User: The target is the ribosome maturation factor RimM from Lactobacillus delbrueckii subsp. bulgaricus, and the binder is a 75-residue minibinder.

Target sequence: MNYYNVGKIIATHGLKGEVKVALTTDFPEDRFRAGSRLYLGDDSREVTVAAGRPFKQFWLVTFAEITDIDQAEKLKGTEILISEEDQGELPDGVYYYRELLGCKVLDDESGEEIGELTDIEAPGANDIWEVTDKNGKSFWLPYIPQVVKSVDIDKKEVRVELMEGLR

Starting binder: SLNLTIQKKGDLWALRGDDVLIFLIKQGNILNAYIKVEGYKPMAFEFPLTEELTEELAKKYTKKVFKKFEEEINQ

A model of the two together, with the target as the first chain:
């Protein structure tokens, strides 16, 4: 089973087993939500998130299995991992970029292939997508429900409704 | 100096010229603006906006977006 790094324990916080986590994941609010199943270190010790909250550029996390500072101190330097199986459990409408990149982009009404999803940028509140056609010409669209109508990761297909000026 | 074709569909405004694309999306009391200029990474800017976006306002915010873009690339 493959594991992916979501962060690293860099310090303890307080006296009740809370740890300070340096983030690797782009989705800390999802990864460190209460009830999340995560794994610690090279032996992939399973732990369950009891609570998580932002703290400056870090997250503060408690695990159900780690209840005091003595236990938490032993975890300093430990990487926090998520299993491949659990990594696919994102909220509806939230996808990993690696799952989206390379998807065929289809016009929702006609089914015509417009191009391939070749880049995703997150400059602000909405992601924006670059679609590149068969001729190497590209255009951008915003990831909002009004434009992106469906995503099928299994088929590697995305359906969009474009306004005329987008291309 | 910018001749932009302006299109609107629902809450999305798209303003397009030869080498530039701007999206304006009003989400609550925030206008989210995106600009993609040929050769540059896309950028986003936020503006407070409590009234409905009109074509006149879209043109005004487009000018503000270009000014902010120019400031970012000319540091």
């Amino acid at each position: 089973m493959n594991y992916y790094n979501v962060g690293k324990i860099i310090a303890t916080h307080g006296l009740k087993g809370e740890v300070k986590v340096a983030l690797t994941t782009d989705f800390p609010e999802d990864r460190f939500r209460a009830g999340s199943r995560l794994y610690l270190g090279d032996d992939s010790r399973e732990v369950t998130v009891a609570a998580g909250r932002p703290f400056k550029q870090f997250w503060l996390v408690t695990f159900a299995e780690i209840t005091d500072i003595d236990q938490a101190e032993k975890l300093k330097g430990t990487e926090i991992l998520i299993s491949e199986e659990d990594q696919g459990e994102l909220p509806d409408g939230v996808y990993y970029y690696r799952e989206l990149l390379g998807c065929k982009v289809l016009d929702d009404e006609s089914g015509e292939e417009i191009g391939e999803l070749t880049d995703i940028e997150a400059p602000g509140a909405n992601d924006i997508w670059e679609v590149t056609d068969k001729n190497g010409k590209s255009f951008w669209l915003p990831y909002i429900p009004q434009v992106v109508k469906s995503v099928d990761i299994d088929k590697k297909e995305v359906r969009v409704e474009l306004m005329e000026g987008l291309r | 100096s910018l001749n932009l074709t302006i299109q609107k569909k629902g809450d999305l405004w798209a303003l397009r010229g030869d080498d530039v694309l701007i999206f304006l999306i009003k989400q609550g009391n925030i206008l989210n603006a995106y600009i993609k200029v040929e050769g540059y990474k896309p950028m986003a800017f936020e503006f407070p906006l409590t009234e409905e976006l009109t074509e006149e306002l879209a043109k005004k915010y487009t000018k503000k977006v270009f000014k902010k873009f120019e400031e970012e690339i000319n540091q």

What is the site like?

Model: It combines strand residues, including I128, W140 and P142, with loops carrying P123, N126, I144, M163 and L166. This largely nonpolar surface meets the binder's strands. Residues numbered above 120 are the target's, and the rest are the binder's. All structures and binding changes here are computed, with none confirmed by measurement.

User: Take the starting design as the reference until a mutant beats it. L2 sits in a loop with no lasting target contact. Judge the L2I mutant: does binding drop?

Model: No, it is predicted to hold steady. I2 makes no lasting contact either, which probably explains the indifference. The reference stays.

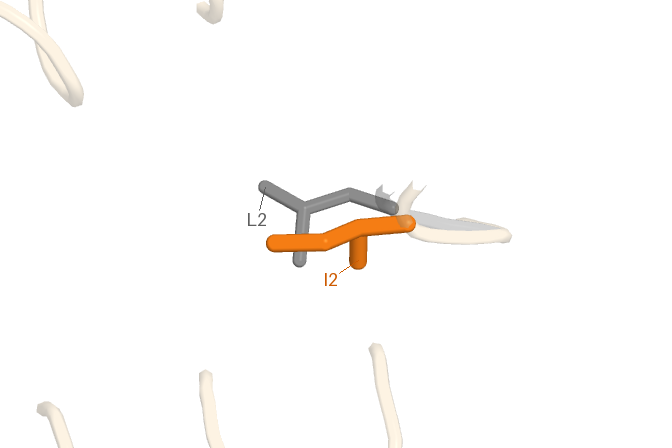
Close-up of L2I, with the old side chain gray and the new one orange; target residues, blue in these views, are too distant to appear here. Here and below, any dashes link polar atoms that lie close in one sampled model; a bond that most other predictions lack is treated as absent in the text.

User: F23, on strand 3, rests against W140, L141, P142 and L166, while loop residue K41 grazes E121. Tell me whether F23R with K41H affects binding.

Model: It seems to: predicted binding weakens greatly. The mutant cannot be placed reliably on the target, so its contacts are unknown. Burying a charge in that nonpolar patch is the likely problem, though K41H may contribute.

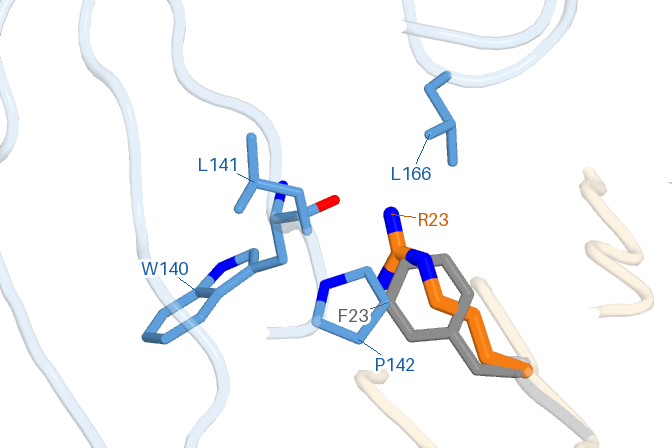
F23R laid onto the earlier design's pose, with target W140, L141, P142 and L166.

User: K8, on strand 1, brushes M163, and L12, on strand 2, meets P142, I144 and M163. Is my colleague right that K8E with L12V binds more poorly than the reference?

Model: Yes, the prediction agrees. E8 has no lasting contact, and V12 touches I144, Q146 and M163 but misses P142. Valine may lack leucine's reach, although either replacement could be responsible.

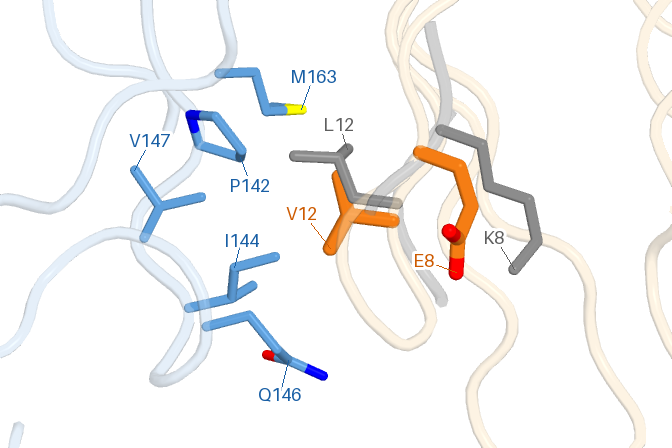
L12V and K8E, with target P142, I144, Q146 and M163.

User: Consider L12 again, along with M43 on strand 5, which skims P123. Statement: L12S with M43F would impair recognition. True?

Model: True, recognition is expected to suffer. S12 only grazes I144 and M163, and the binder's I25 loses P142. F43 still just skims P123, so I suspect the small, polar serine, which leaves nonpolar surface uncovered.

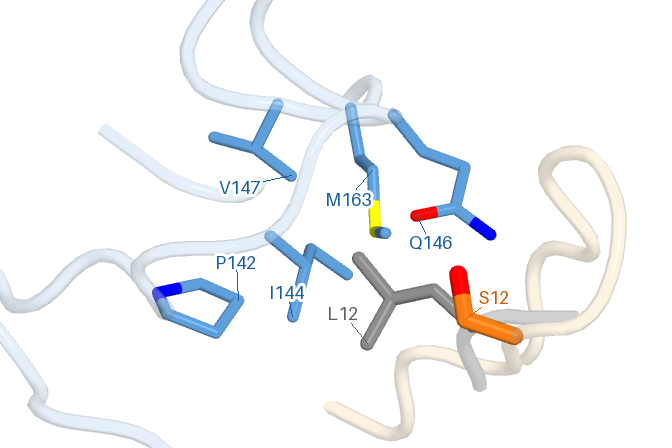
L12S, with target P142, I144 and M163.

User: I6, on strand 1, has no lasting contact, and loop residue P42 lies against E121, I128 and W140. Would binding be better or worse after I6Y with P42M?

Model: Better, by the prediction, so this mutant becomes the reference. M42 covers P123, I128 and W140, and F23 gains I128, though K36 loses W140. Y6 shows no lasting contact in this model. Flexible methionine may fill the nonpolar surface better than proline, but its effect is not isolated.

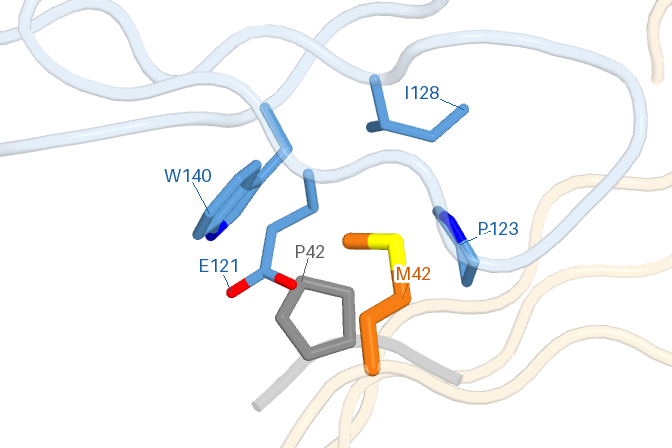
P42M, with target E121, P123, I128 and W140.

User: K8 still only brushes M163, as M43 does P123. Can you tell me whether K8L with M43L damages the interface?

Model: No, predicted binding benefits, and both replacements join the reference. L8 nestles against M163, G165 and L166, while L43 remains marginal. Leucine plausibly suits that loop better than charged lysine, though the credit belongs to the pair. The gain comes despite L12 and A14 losing M163, and K9 nearing the like-charged K149.

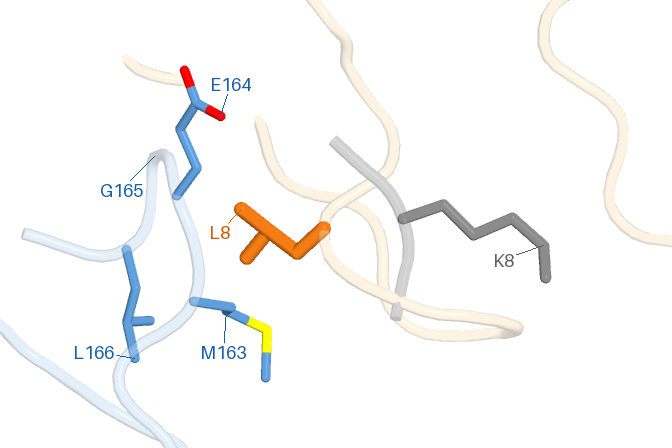
K8L, with target M163, E164, G165 and L166.

User: F23 now spans I128, W140, L141, P142 and L166. N32, on strand 4, lightly touches A125 and N126. Judge F23M with N32S: does binding drop?

Model: Yes, it drops steeply in the prediction. M23 keeps only I128 and P142, S32 just grazes N126, and L8 loses G165. Methionine is nonpolar but probably cannot replace the ring's broad face. Serine may add to the loss.

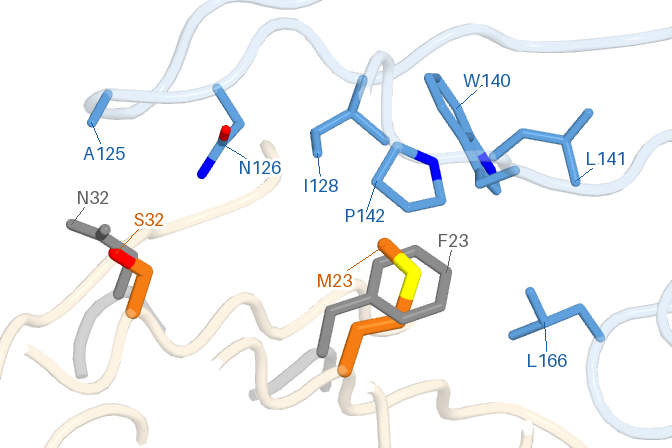
F23M and N32S, with target A125, N126, I128, W140, P142 and L166.

User: Starting from those same F23 contacts, tell me whether F23I alone affects binding.

Model: It seems to: modelled binding weakens. I23 makes only glancing contact with I128, W140, P142 and L166, and L12 loses P142. This single replacement suggests that the position needs phenylalanine's size and shape as well as its nonpolar character.

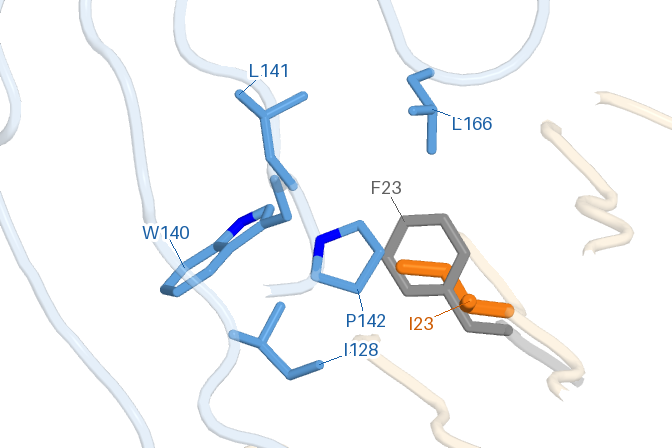
F23I, with target I128, W140, L141, P142 and L166.

User: Q27, on strand 3, lightly touches N126 and I144 in the reference. My colleague thinks Q27N binds more poorly. Is that true?

Model: Your colleague matches the prediction. N27 still brushes N126 but no longer I144. The shorter amide may not reach far enough, though such faint contacts explain little.

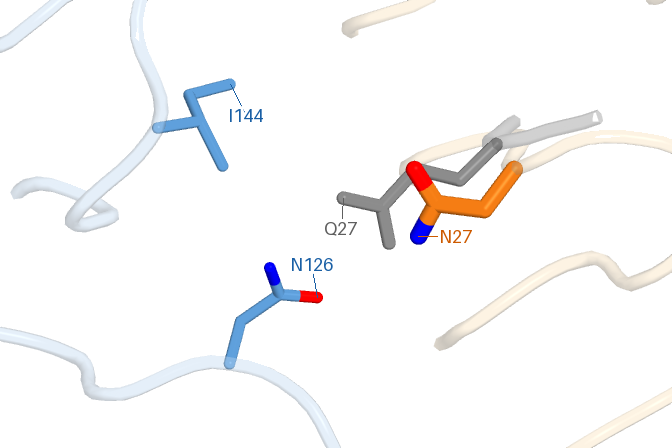
Q27N, with target N126 and I144.

User: L8 sits against M163, G165 and L166, and L43 skims P123. Statement: L8Q with L43D would impair recognition. True?

Model: True, as computed. Q8 retains only a slight touch on M163, and D43 still skims P123. L12 and A14 regain M163, apparently without compensating. Losing leucine's nonpolar fit is a likely cause, but the new charge at 43 could also matter.

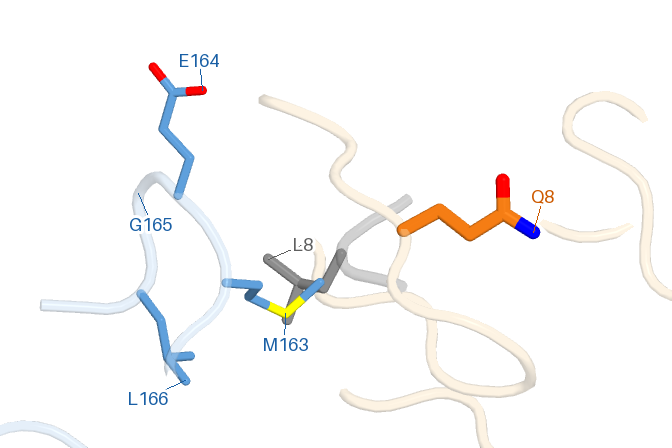
L8Q, with target M163, E164, G165 and L166.

User: In the reference, M42 contacts E121, P123, I128 and W140, beside the patch under F23. Would binding be better or worse after F23K with M42F?

Model: Far worse, the prediction says, and no trustworthy bound arrangement emerges. As with arginine, a charge at 23 probably clashes with the nonpolar patch. That leaves the effect of F42 itself unknown.

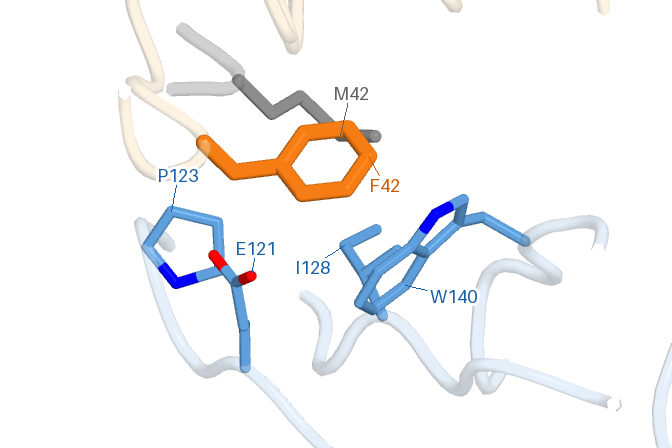
M42F, with target E121, P123, I128 and W140.

User: In the current reference, Y6 lies against G165 and hydrogen-bonds to its backbone, while L8 meets M163, G165 and L166. Can you tell me whether Y6F with L8F damages the interface?

Model: Yes, predicted binding suffers. Neither phenylalanine keeps a lasting contact. F6 lacks the hydroxyl for that hydrogen bond, and F8 may be too bulky for leucine's place, but the effects cannot be separated.

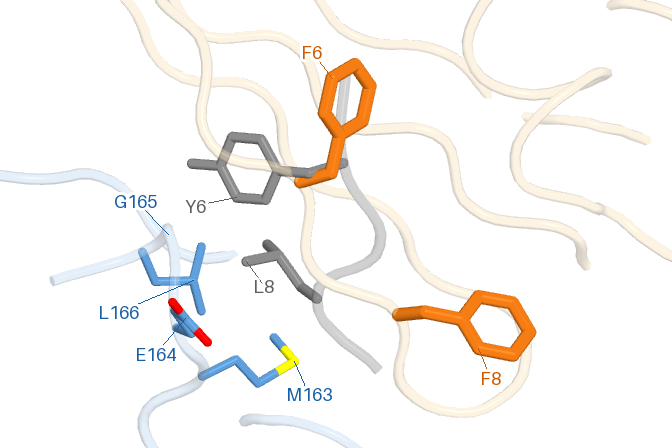
L8F and Y6F, with target M163, E164, G165 and L166.

User: Return to F23 on its nonpolar patch and N32 beside A125 and N126. Judge F23M with N32Q: does binding drop?

Model: Yes, a drop is predicted. M23 again holds only I128 and P142, so the missing ring is the common suspect. Q32 keeps light contact with both A125 and N126, perhaps why the loss is smaller than with serine.

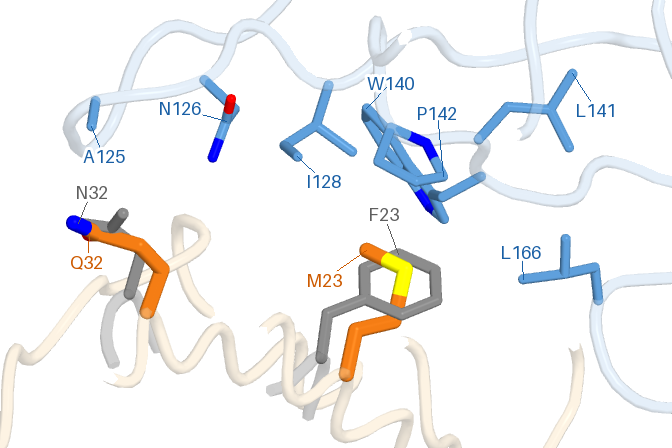
F23M and N32Q, with target A125, N126, I128, W140, P142 and L166.

User: K59, in the helix, has no lasting target contact. Tell me whether K59E affects binding.

Model: It seems to: predicted binding improves, making this mutant the reference. E59 makes no lasting contact either, so the contacts do not explain the gain. An effect on overall charge or helix stability is only a guess.

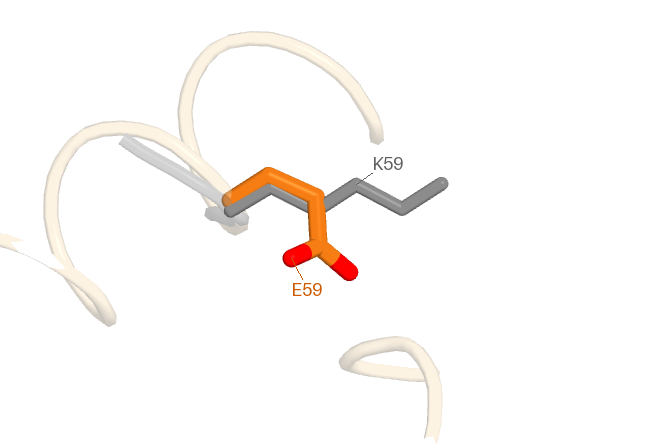
K59E, with no target residue close enough to be drawn.

User: A44, on strand 5, rests on P123. Is it true, as my colleague thinks, that A44K binds more poorly than the reference?

Model: Yes, according to the prediction. K44 reaches both P123 and G124, and K36 gains a salt bridge with E121, so added contacts need not help. Lysine's charge may be costly against this uncharged stretch of loop.

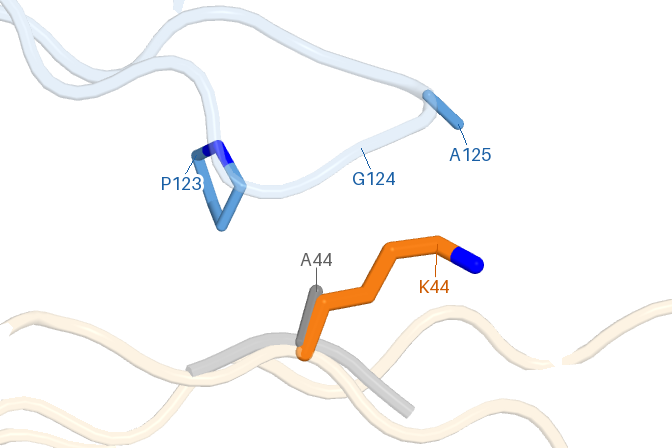
A44K, with target P123, G124 and A125.

User: L12 now contacts P142 and I144. Statement: L12I would impair recognition. True?

Model: True, modelled recognition weakens. I12 touches I144 and Q146 but loses P142, as valine and serine do. Since isoleucine matches leucine in size, its branching near the backbone probably spoils the fit.

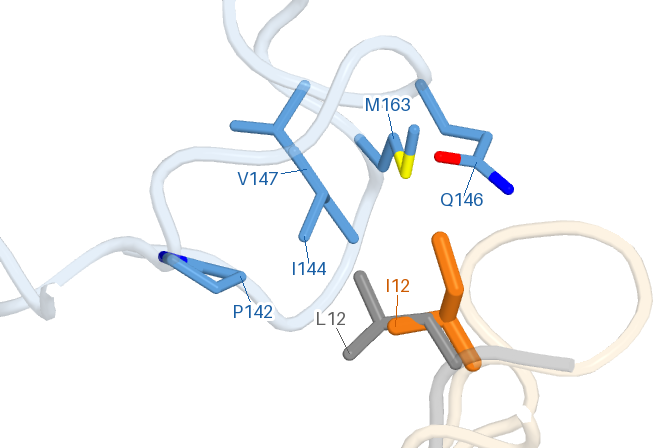
L12I, with target P142, I144 and Q146.

User: Back to A44, resting on P123. Would binding be better or worse after A44L?

Model: Neither, it is expected to be similar, and the reference stays. L44 covers P123 and G124, and Y34 gains a hydrogen bond to the G124 backbone, without a net benefit. There seems to be room here, which points to charge rather than bulk as lysine's problem.

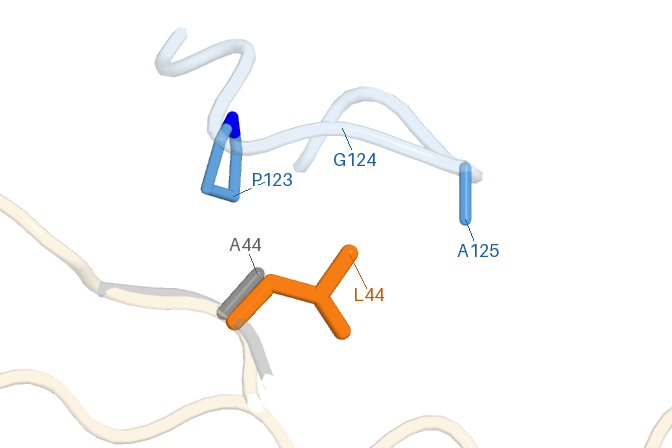
A44L, with target P123, G124 and A125.

User: Which design is best overall?

Model: The one carrying I6Y, K8L, P42M, M43L and K59E. It is predicted to bind far better than the start, with a confidently modelled interface.

Final binder: SLNLTYQLKGDLWALRGDDVLIFLIKQGNILNAYIKVEGYKMLAFEFPLTEELTEELAEKYTKKVFKKFEEEINQ

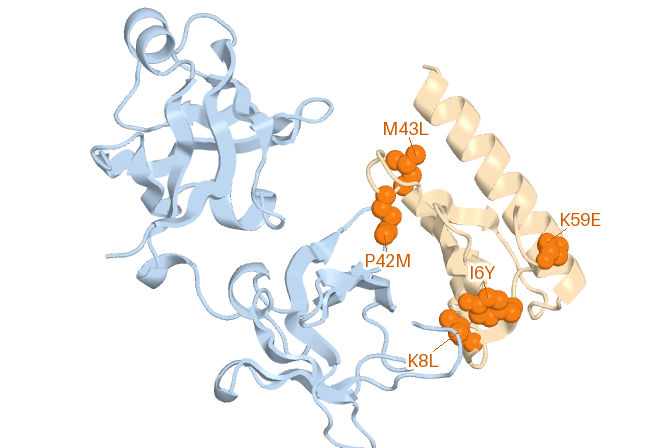
The whole final complex, with the target pale blue, the binder pale orange and the side chains that differ from the start as orange spheres.

User: What does this target want from a binder?

Model: The predictions favor a closely fitted nonpolar core: phenylalanine at 23 over I128, W140, L141, P142 and L166, and leucine at 12 against P142 and I144. On either side, they favor leucine at 8 by M163 to L166, tyrosine at 6 bonding to G165, and methionine at 42 over P123, I128 and W140, though these are only tested in pairs. Glutamine beats asparagine at 27, alanine or leucine suits 44, and glutamate at 59 helps for unclear reasons.

Several unvaried residues also carry the modelled interface. L21 covers W140, and I25 meets P142 and I144. Y34 hydrogen-bonds to N126, R16 bonds to the L166 backbone, and K9 forms a salt bridge with E161.

The predictions argue against charged or smaller side chains at 23, shorter or beta-branched ones at 12, polar or aromatic ones at 8, and lysine at 44.